Tuning a nanobody against a Xanthomonas DUF968 protein

The target is a DUF968 domain-containing protein from Xanthomonas, possibly just one domain of it. Its site is mostly helical and combines aliphatic side chains, exposed backbone and charged residues.

Target sequence: MRHSTGTPTAEEVARFELSKEGPCMACVVRMAAGLLPQHLVVVGCDYNHCKSGNRRRGHLLGYALCVWHHRAHPMPRQTTSSTRDRYGPSLMDGSALFHGTYGSDDELIALQTEWIERQLVMA

Starting nanobody: QLQLVESGGGLVQAGGSMRLSCAASGTSRLLSMGWHRQAPGKQRELVAKIVLKRAYYDDSVKGRFTISRDNTKNTVYLQMNSLKVEDTAVYYCAAISRRDFNPEYWGQGTQVTVSS

The predicted pose of the binder on its target:
């Protein structure tokens, strides 16, 4: 009997673990836009599980976000305001603003997948 | 490896229009593609870039230049309208791969000369 609420497959676990060890996808987009120096891209992240309305999207569709972009926790020795100035809006600042700034869930999921594929080739 | 090939530069009268193209070779999907320019005696500066599906423009070109991207061809275009003499520069295509995020890859540059 399949449990829909808590038992990930081996592939889902691998994506989750690899994503959390890598860069924040919002930081990467901001860096690519020229708005964040590369050395400030946060490595070591939460995993943002994506939803569509009130229903769960497919298994483990998500991407890595640092604690600022995911939960609005300020960077060390910075205020919330100075963190927002440097790193841009957090998901907690509003979904519409977040996705208008960094891209849709589908785009960020695809970006995460591409990064993982490179890690697996290089391993 | 990623190679970028620009085309479309040349001489144009002030007030005129010009379209630059940059095609990326290889199989890599791209996080960003865009254009920088370098005028004589100046540092290279961003003109416009697309990151995923969002366009960014330097203030000096907003409303006059339009960047667009054809993902099926891995090609970016810069439509330059209402050109001014101060737009004269070497225009460089630049791109970031979705797979390695760094380094940024650069084309050889194409000269755009706007005469009065």
């Amino acid at each position: 009997m399949r449990h829909s609420t808590g038992t990930p497959t081996a592939e889902e676990v691998a994506r989750f673990e690899l994503s959390k060890e890598g860069p924040c996808m919002a930081c990467v987009v901001r860096m690519a836009a020229g708005l964040l120096p590369q050395h400030l891209v946060v490595v070591g992240c939460d995993y943002n599980h994506c939803k569509s309305g009130n229903r769960r999207r497919g298994h483990l569709l998500g991407y890595a976000l640092c604690v600022w972009h995911h939960r609005a926790h300020p960077m060390p020795r910075q205020t919330t305001s100075s963190t927002r100035d440097r790193y841009g809006p957090s998901l907690m600042d509003g979904s519409a603003l977040f996705h208008g700034t960094y891209g849709s869930d589908d785009e960020l999921i695809a970006l995460q997948t591409e990064w993982i594929e490179r890690q697996l080739v290089m391993a | 490896q990623l190679q970028l090939v620009e085309s479309g530069g040349g001489l144009v009268q002030a007030g005129g229009s010009m379209r630059l193209s940059c095609a990326a070779s290889g199989t890599s999907r791209l996080l960003s593609m865009g254009w920088h320019r370098q005028a004589p005696g100046k540092q290279r500066e961003l003109v416009a870039k697309i990151v995923l599906k969002r366009a960014y423009y330097d203030d000096s070109v907003k409303g006059r230049f339009t960047i667009s991207r054809d993902n099926t061809k891995n090609t970016v275009y810069l439509q330059m309208n209402s050109l001014k003499v101060e737009d004269t520069a070497v225009y460089y295509c630049a791109a970031i791969s979705r797979r390695d995020f760094n380094p940024e890859y650069w084309g050889q540059g194409t000269q755009v000369t706007v005469s009065s």

Every structure and binding outcome here is computed, and none is measured. Numbering runs sequentially along each chain rather than by an antibody scheme. Mutations are always in the binder and are made on the parent, the best design so far.

1. In CDR2, binder Leu52 grazes target Val29, Tyr102 and Glu107, while binder Arg54 hydrogen-bonds to the target's Gly100 backbone and rests against Thr101. Does L52I+R54P make the binder attach better? No, it is predicted to attach far less well. No reliable pose emerges. Proline may distort the loop, though either mutation could be responsible.

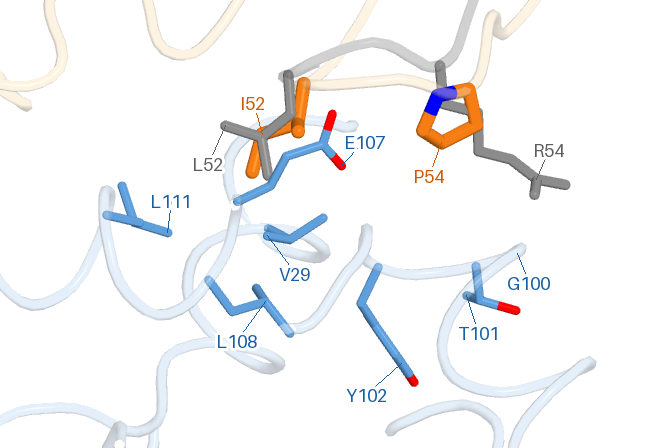
L52I+R54P near target Val29, Gly100, Thr101 and Glu107, with old side chains gray, new ones orange and target residues blue. In every panel, a dashed line is a polar contact in that particular model; the text counts only contacts that most of the models share.

2. Binder Phe101 contacts target Pro23, Val28, Leu111 and Trp115, and binder Asn102 hydrogen-bonds to target Gln38. Is binding worse or better when both change along with Arg54, in R54N+F101P+N102T? Better, as modelled, and this becomes the parent. Binder Asn54 bonds to the backbone of target Gly100 and Thr101, binder Pro101 meets target Val28 and Met31, and binder Thr102 only brushes Gln38. Binder Arg99 also gains a salt bridge to target Glu114. A short amide plausibly suits exposed backbone, but this variant cannot apportion credit.

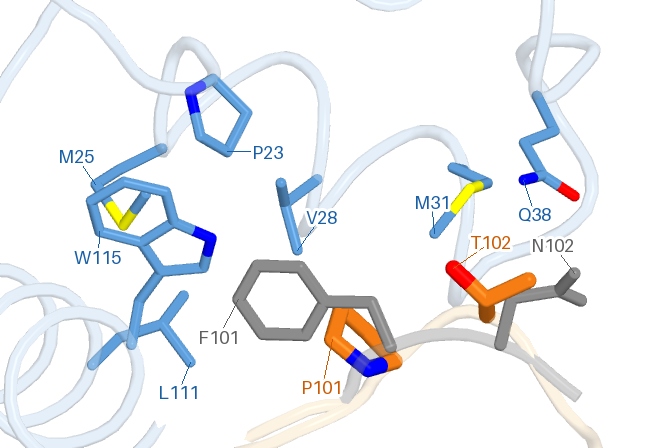
F101P+N102T near target Val28, Met31, Gln38 and Trp115.

3. Binder Lys53 lies against target Glu107 and forms a salt bridge with it. What is the likely effect of K53H? Likely no real change, so the parent stays. His53 hydrogen-bonds to the same glutamate, which may compensate for the lost charge pair.

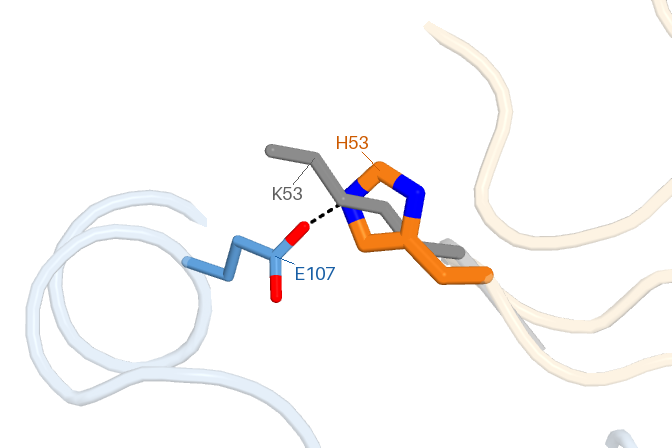
K53H beside target Glu107.

4. Binder Leu52 and Thr102 only skim the target, while binder Arg98 lies against target Leu111 and Glu114. Does L52D+R98Y+T102L hold the target more firmly than the parent does? No, far less firmly in the prediction, with no convincing pose. Aspartate near target Glu107 could be repelled, or the tyrosine ring could fit poorly.

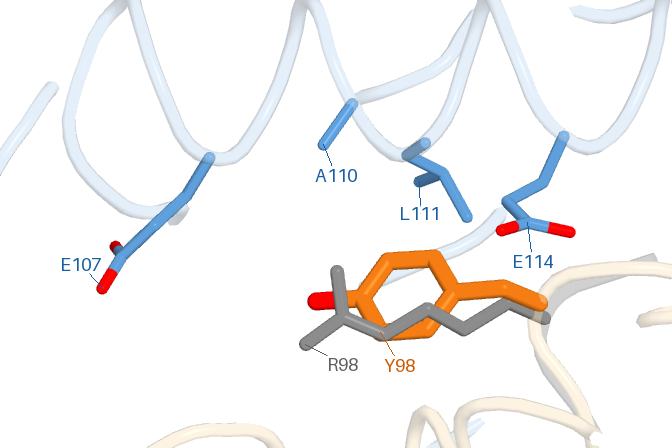
R98Y near target Ala110, Leu111 and Glu114.

5. Binder Tyr56 touches target Ala33. Binder Arg99 forms salt bridges with target Glu114 and Glu117 and leans on target Arg118. Does Y56R+R99G damage binding? It does; predicted binding suffers badly, and the binder's placement becomes uncertain. Glycine cannot supply those salt bridges, although losing the tyrosine may matter too.

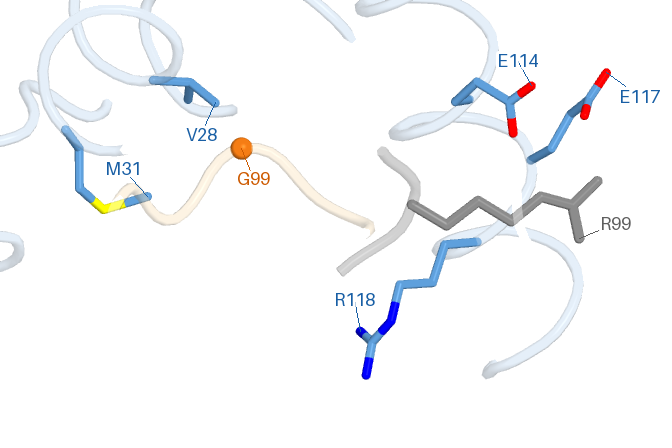
R99G, laid onto the parent's pose, near target Glu114, Glu117 and Arg118.

6. Does the binder attach better with R99Y alone, which replaces that same partner of the target's glutamates? No, it is predicted to attach far less well, without a dependable pose. A large neutral ring apparently cannot stand in for arginine's flexible reach and positive charge.

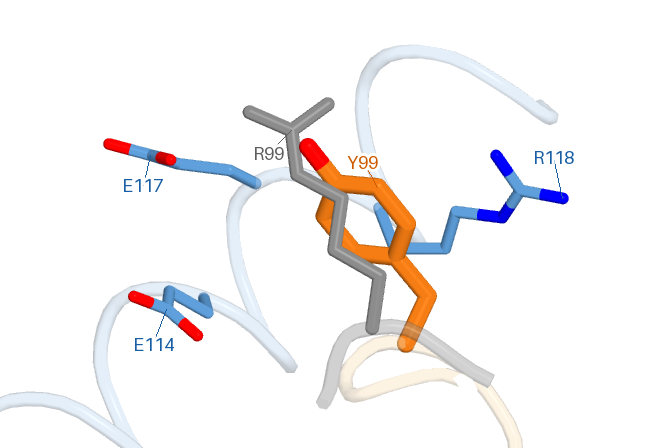
R99Y near target Glu114, Glu117 and Arg118.

7. In CDR1, binder Arg29 rests on target Glu114 and forms a salt bridge with it, while binder Ser32 grazes target Ala32. Is binding worse or better with R29K+S32A? Better, by prediction, and both mutations carry forward. Lys29 keeps the salt bridge, and the new alanine's contact remains marginal. These contacts do not explain the gain.

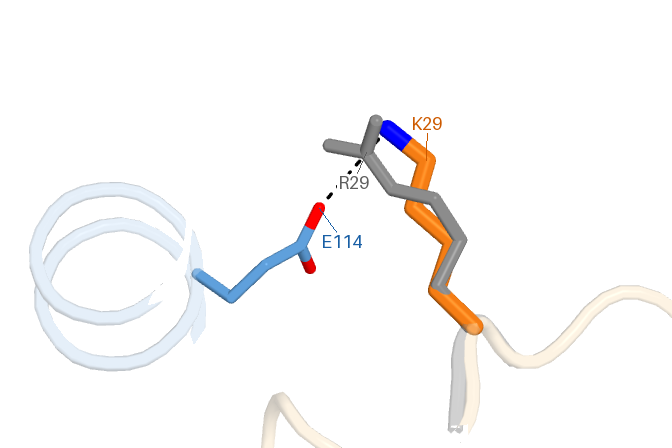
R29K beside target Glu114.

8. Binder Asn54 bonds to target backbone, while binder Arg98 and Arg99 cover the helix around target Glu114. What is the likely effect of N54Y+R98S+R99K? Likely a large loss in binding. No trustworthy pose remains. Lysine preserves the charge at 99, but the amide at 54 and the long side chain at 98 disappear, and any of these mutations could contribute.

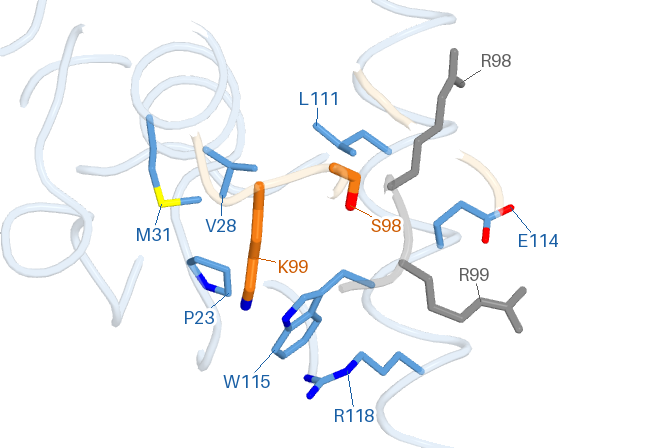
R98S+R99K, laid onto the parent's pose, near target Leu111, Glu114 and Arg118.

9. Binder Asn54 hydrogen-bonds to the backbone of target Gly100 and Thr101. Does restoring the starting residue with N54R hold the target more firmly? No, less firmly, as computed. Arginine keeps the Gly100 bond but merely leans on Thr101, and binder Val51 picks up contact with target Val29. This isolates a benefit of asparagine, probably its bond to the Thr101 backbone.

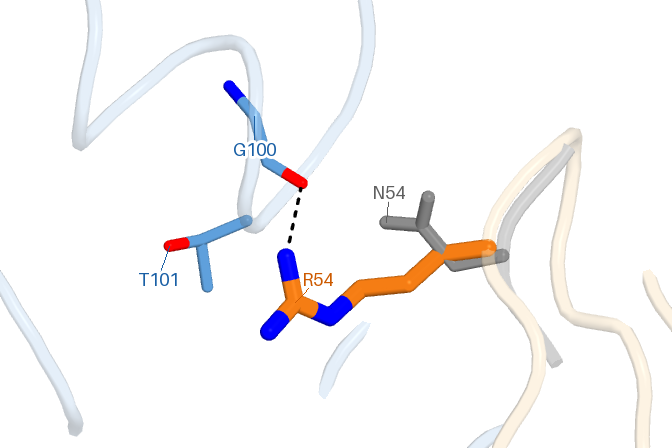
N54R beside target Gly100 and Thr101.

10. Binder Lys29 pairs with target Glu114, and binder Thr102 now touches target Gln38. Does K29T+T102E damage binding? It does; modelled binding suffers greatly, and no clear pose emerges. Removing a positive charge while adding a negative one may be costly against a site bearing several glutamates.

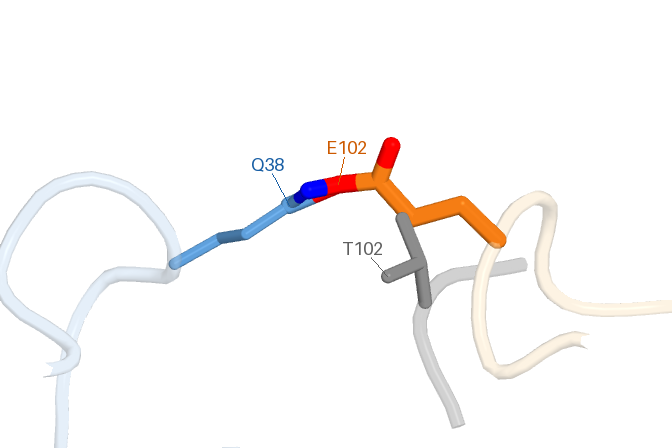
T102E beside target Gln38.

11. Binder Lys49 hydrogen-bonds to the backbone of target Ala32 and, like binder Tyr56, rests on target Ala33. Does K49W+Y56D make the binder attach better? No, it is expected to attach far less well, and its position is unresolved. Tryptophan may crowd these small residues, while aspartate offers little to a methyl group.

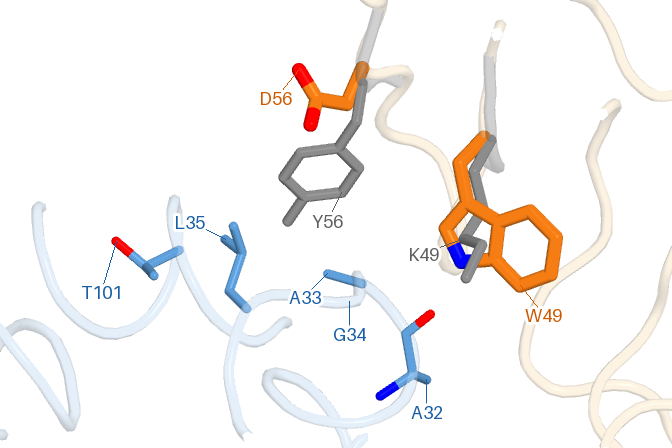
K49W+Y56D, laid onto the parent's pose, near target Ala32 and Ala33.

12. Binder Ile96, in CDR3, sits against target Ala32. Is binding worse or better with I96L? Far worse, by prediction, with no reliable pose. The two side chains are equal in size and both hydrophobic, so the position of the branch probably matters, either for the fit or for the loop's shape.

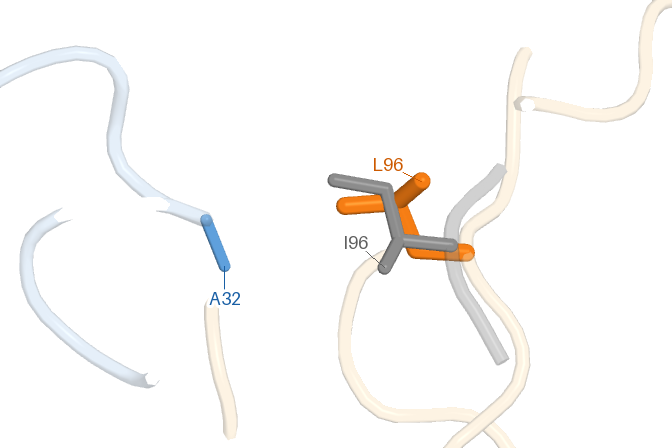
I96L beside target Ala32.

13. Binder Leu31 contacts target Ala32 and Leu111, and binder Arg98 contacts target Leu111 and Glu114. What is the likely effect of L31F+R98G? Likely a steep loss in binding. The complex is too uncertain to read contacts from. Phenylalanine may be too bulky, while glycine removes a side chain and may loosen CDR3.

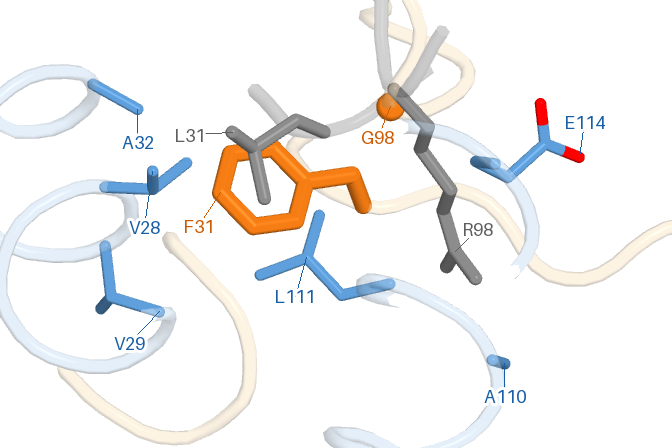
L31F+R98G near target Ala32, Leu111 and Glu114.

14. Binder Arg98 still lies along target Leu111 and Glu114. Does R98M hold the target more firmly than the parent does? Yes, far more firmly in the prediction, making this the new parent. Met98 keeps those contacts and adds target Ala110. Binder Lys29 also settles against Glu114, while binder Arg99 loses its salt bridge to target Glu117 and binder Pro101 leaves target Met31. Arg98 forms no salt bridge in the earlier model, so the position seems to call for flexible nonpolar packing, which methionine offers without a charge to bury.

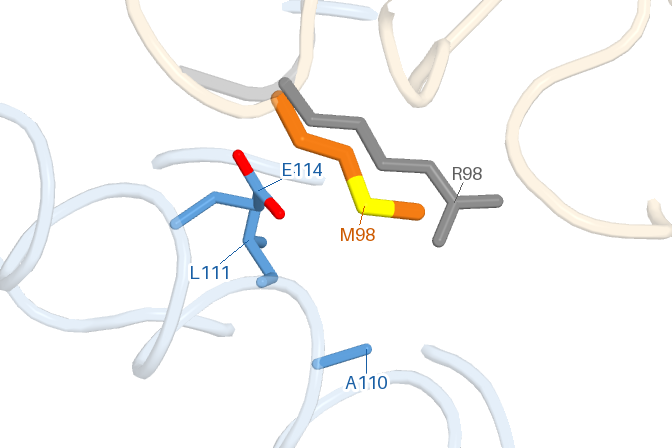
R98M near target Ala110, Leu111 and Glu114.

15. Binder Asn54 bonds to the backbone of target Gly100 and Thr101, and binder Thr102 scarcely reaches target Gln38. Does N54K+T102N damage binding? It does; predicted binding suffers heavily. Lys54 loses the backbone bonds, although Asn102 hydrogen-bonds to Gln38 and binder Pro101 regains target Met31. The lost bonds probably outweigh these gains, in keeping with N54R.

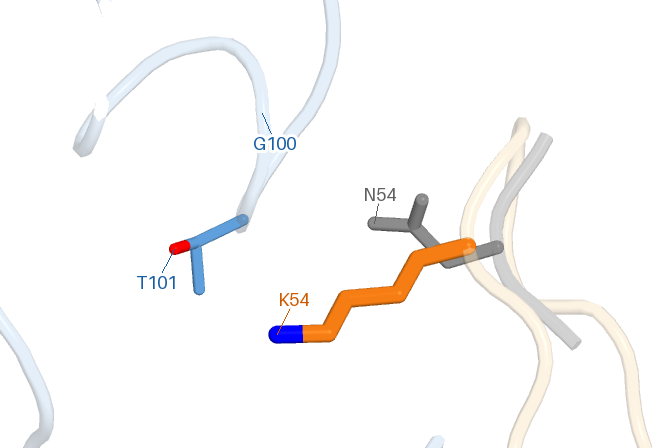
N54K beside target Gly100 and Thr101.

16. Binder Met98 spans target Ala110, Leu111 and Glu114. Does M98I make the binder attach better? No, it is modelled as attaching far less well, with no credible pose. Hydrophobicity alone seems insufficient. Methionine and arginine are both long and unbranched near the backbone, whereas isoleucine is shorter and branches early.

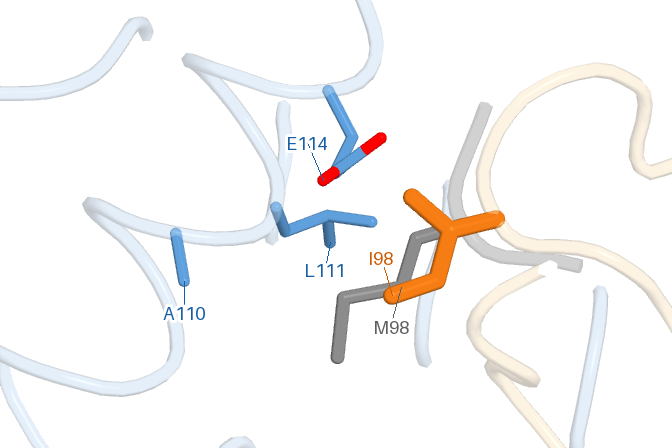
M98I near target Ala110, Leu111 and Glu114.

17. Binder Leu31 meets target Ala32 and Leu111, and binder Tyr56 covers target Ala33. Is binding worse or better with L31Y+Y56N? Far worse, as computed, and the pose is uncertain. A ring at 31 may crowd the interface, or asparagine may leave Ala33 uncovered; the effects cannot be separated.

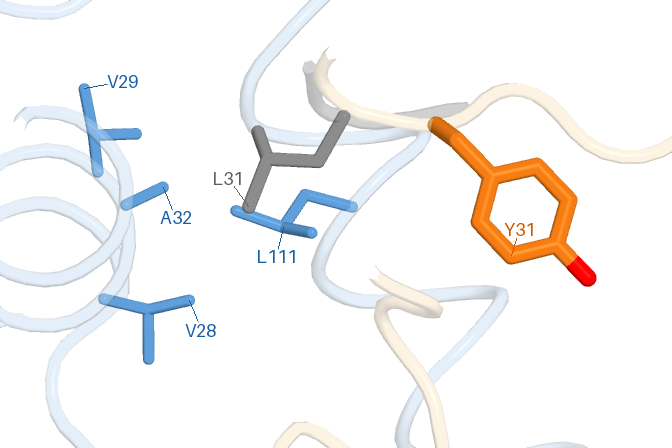
L31Y, laid onto the parent's pose, near target Val28, Val29, Ala32 and Leu111.

18. What is the likely effect of L31I, which changes only that leucine against target Ala32 and Leu111? Likely a loss in binding. Ile31 keeps these contacts and adds target Val28 and Val29, and binder Pro101 regains target Met31. However, binder Lys53 loses its salt bridge to target Glu107. The new shape may shift how the binder sits, so more contacts need not mean a better fit.

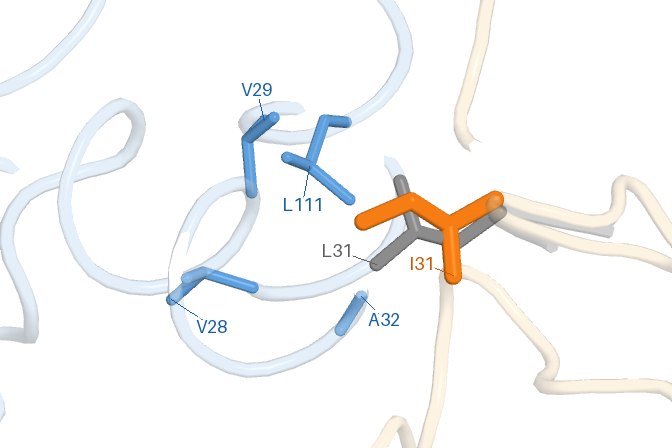
L31I near target Val28, Val29, Ala32 and Leu111.

The best design is variant 14, which carries R29K+S32A+R54N+R98M+F101P+N102T. It is predicted to bind far better than the start, with a confidently modelled interface.

Final nanobody: QLQLVESGGGLVQAGGSMRLSCAASGTSKLLAMGWHRQAPGKQRELVAKIVLKNAYYDDSVKGRFTISRDNTKNTVYLQMNSLKVEDTAVYYCAAISMRDPTPEYWGQGTQVTVSS

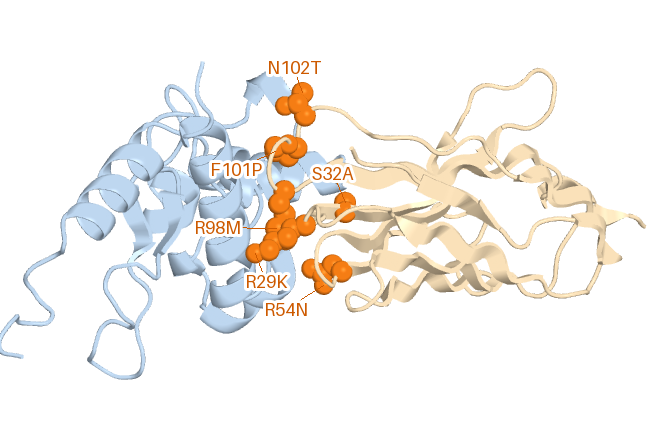
The final complex, with the target pale blue, the binder pale orange and side chains that differ from the start as orange spheres.

The predictions favor closely fitted nonpolar side chains: binder Leu31 and Ile96 against target Ala32, and a long, flexible Met98 along target Ala110, Leu111 and Glu114. In CDR2, they favor the short amide of Asn54 against the target's Gly100 and Thr101 backbone. Binder Lys49, Val51 and Tyr56 cover target Ala33, though none is tested alone.

Around this packing, the favored design pairs charges: binder Lys29 and Arg99 with target Glu114, binder Asp100 with target Arg118, and binder Lys53 with target Glu107, where histidine serves about as well. The predictions argue against swapping leucine and isoleucine at binder positions 31 or 96, isoleucine at 98, tyrosine at 99 and long basic residues at 54. Aromatic rings at 31 and added acidic residues also look unfavorable, but appear only alongside other mutations.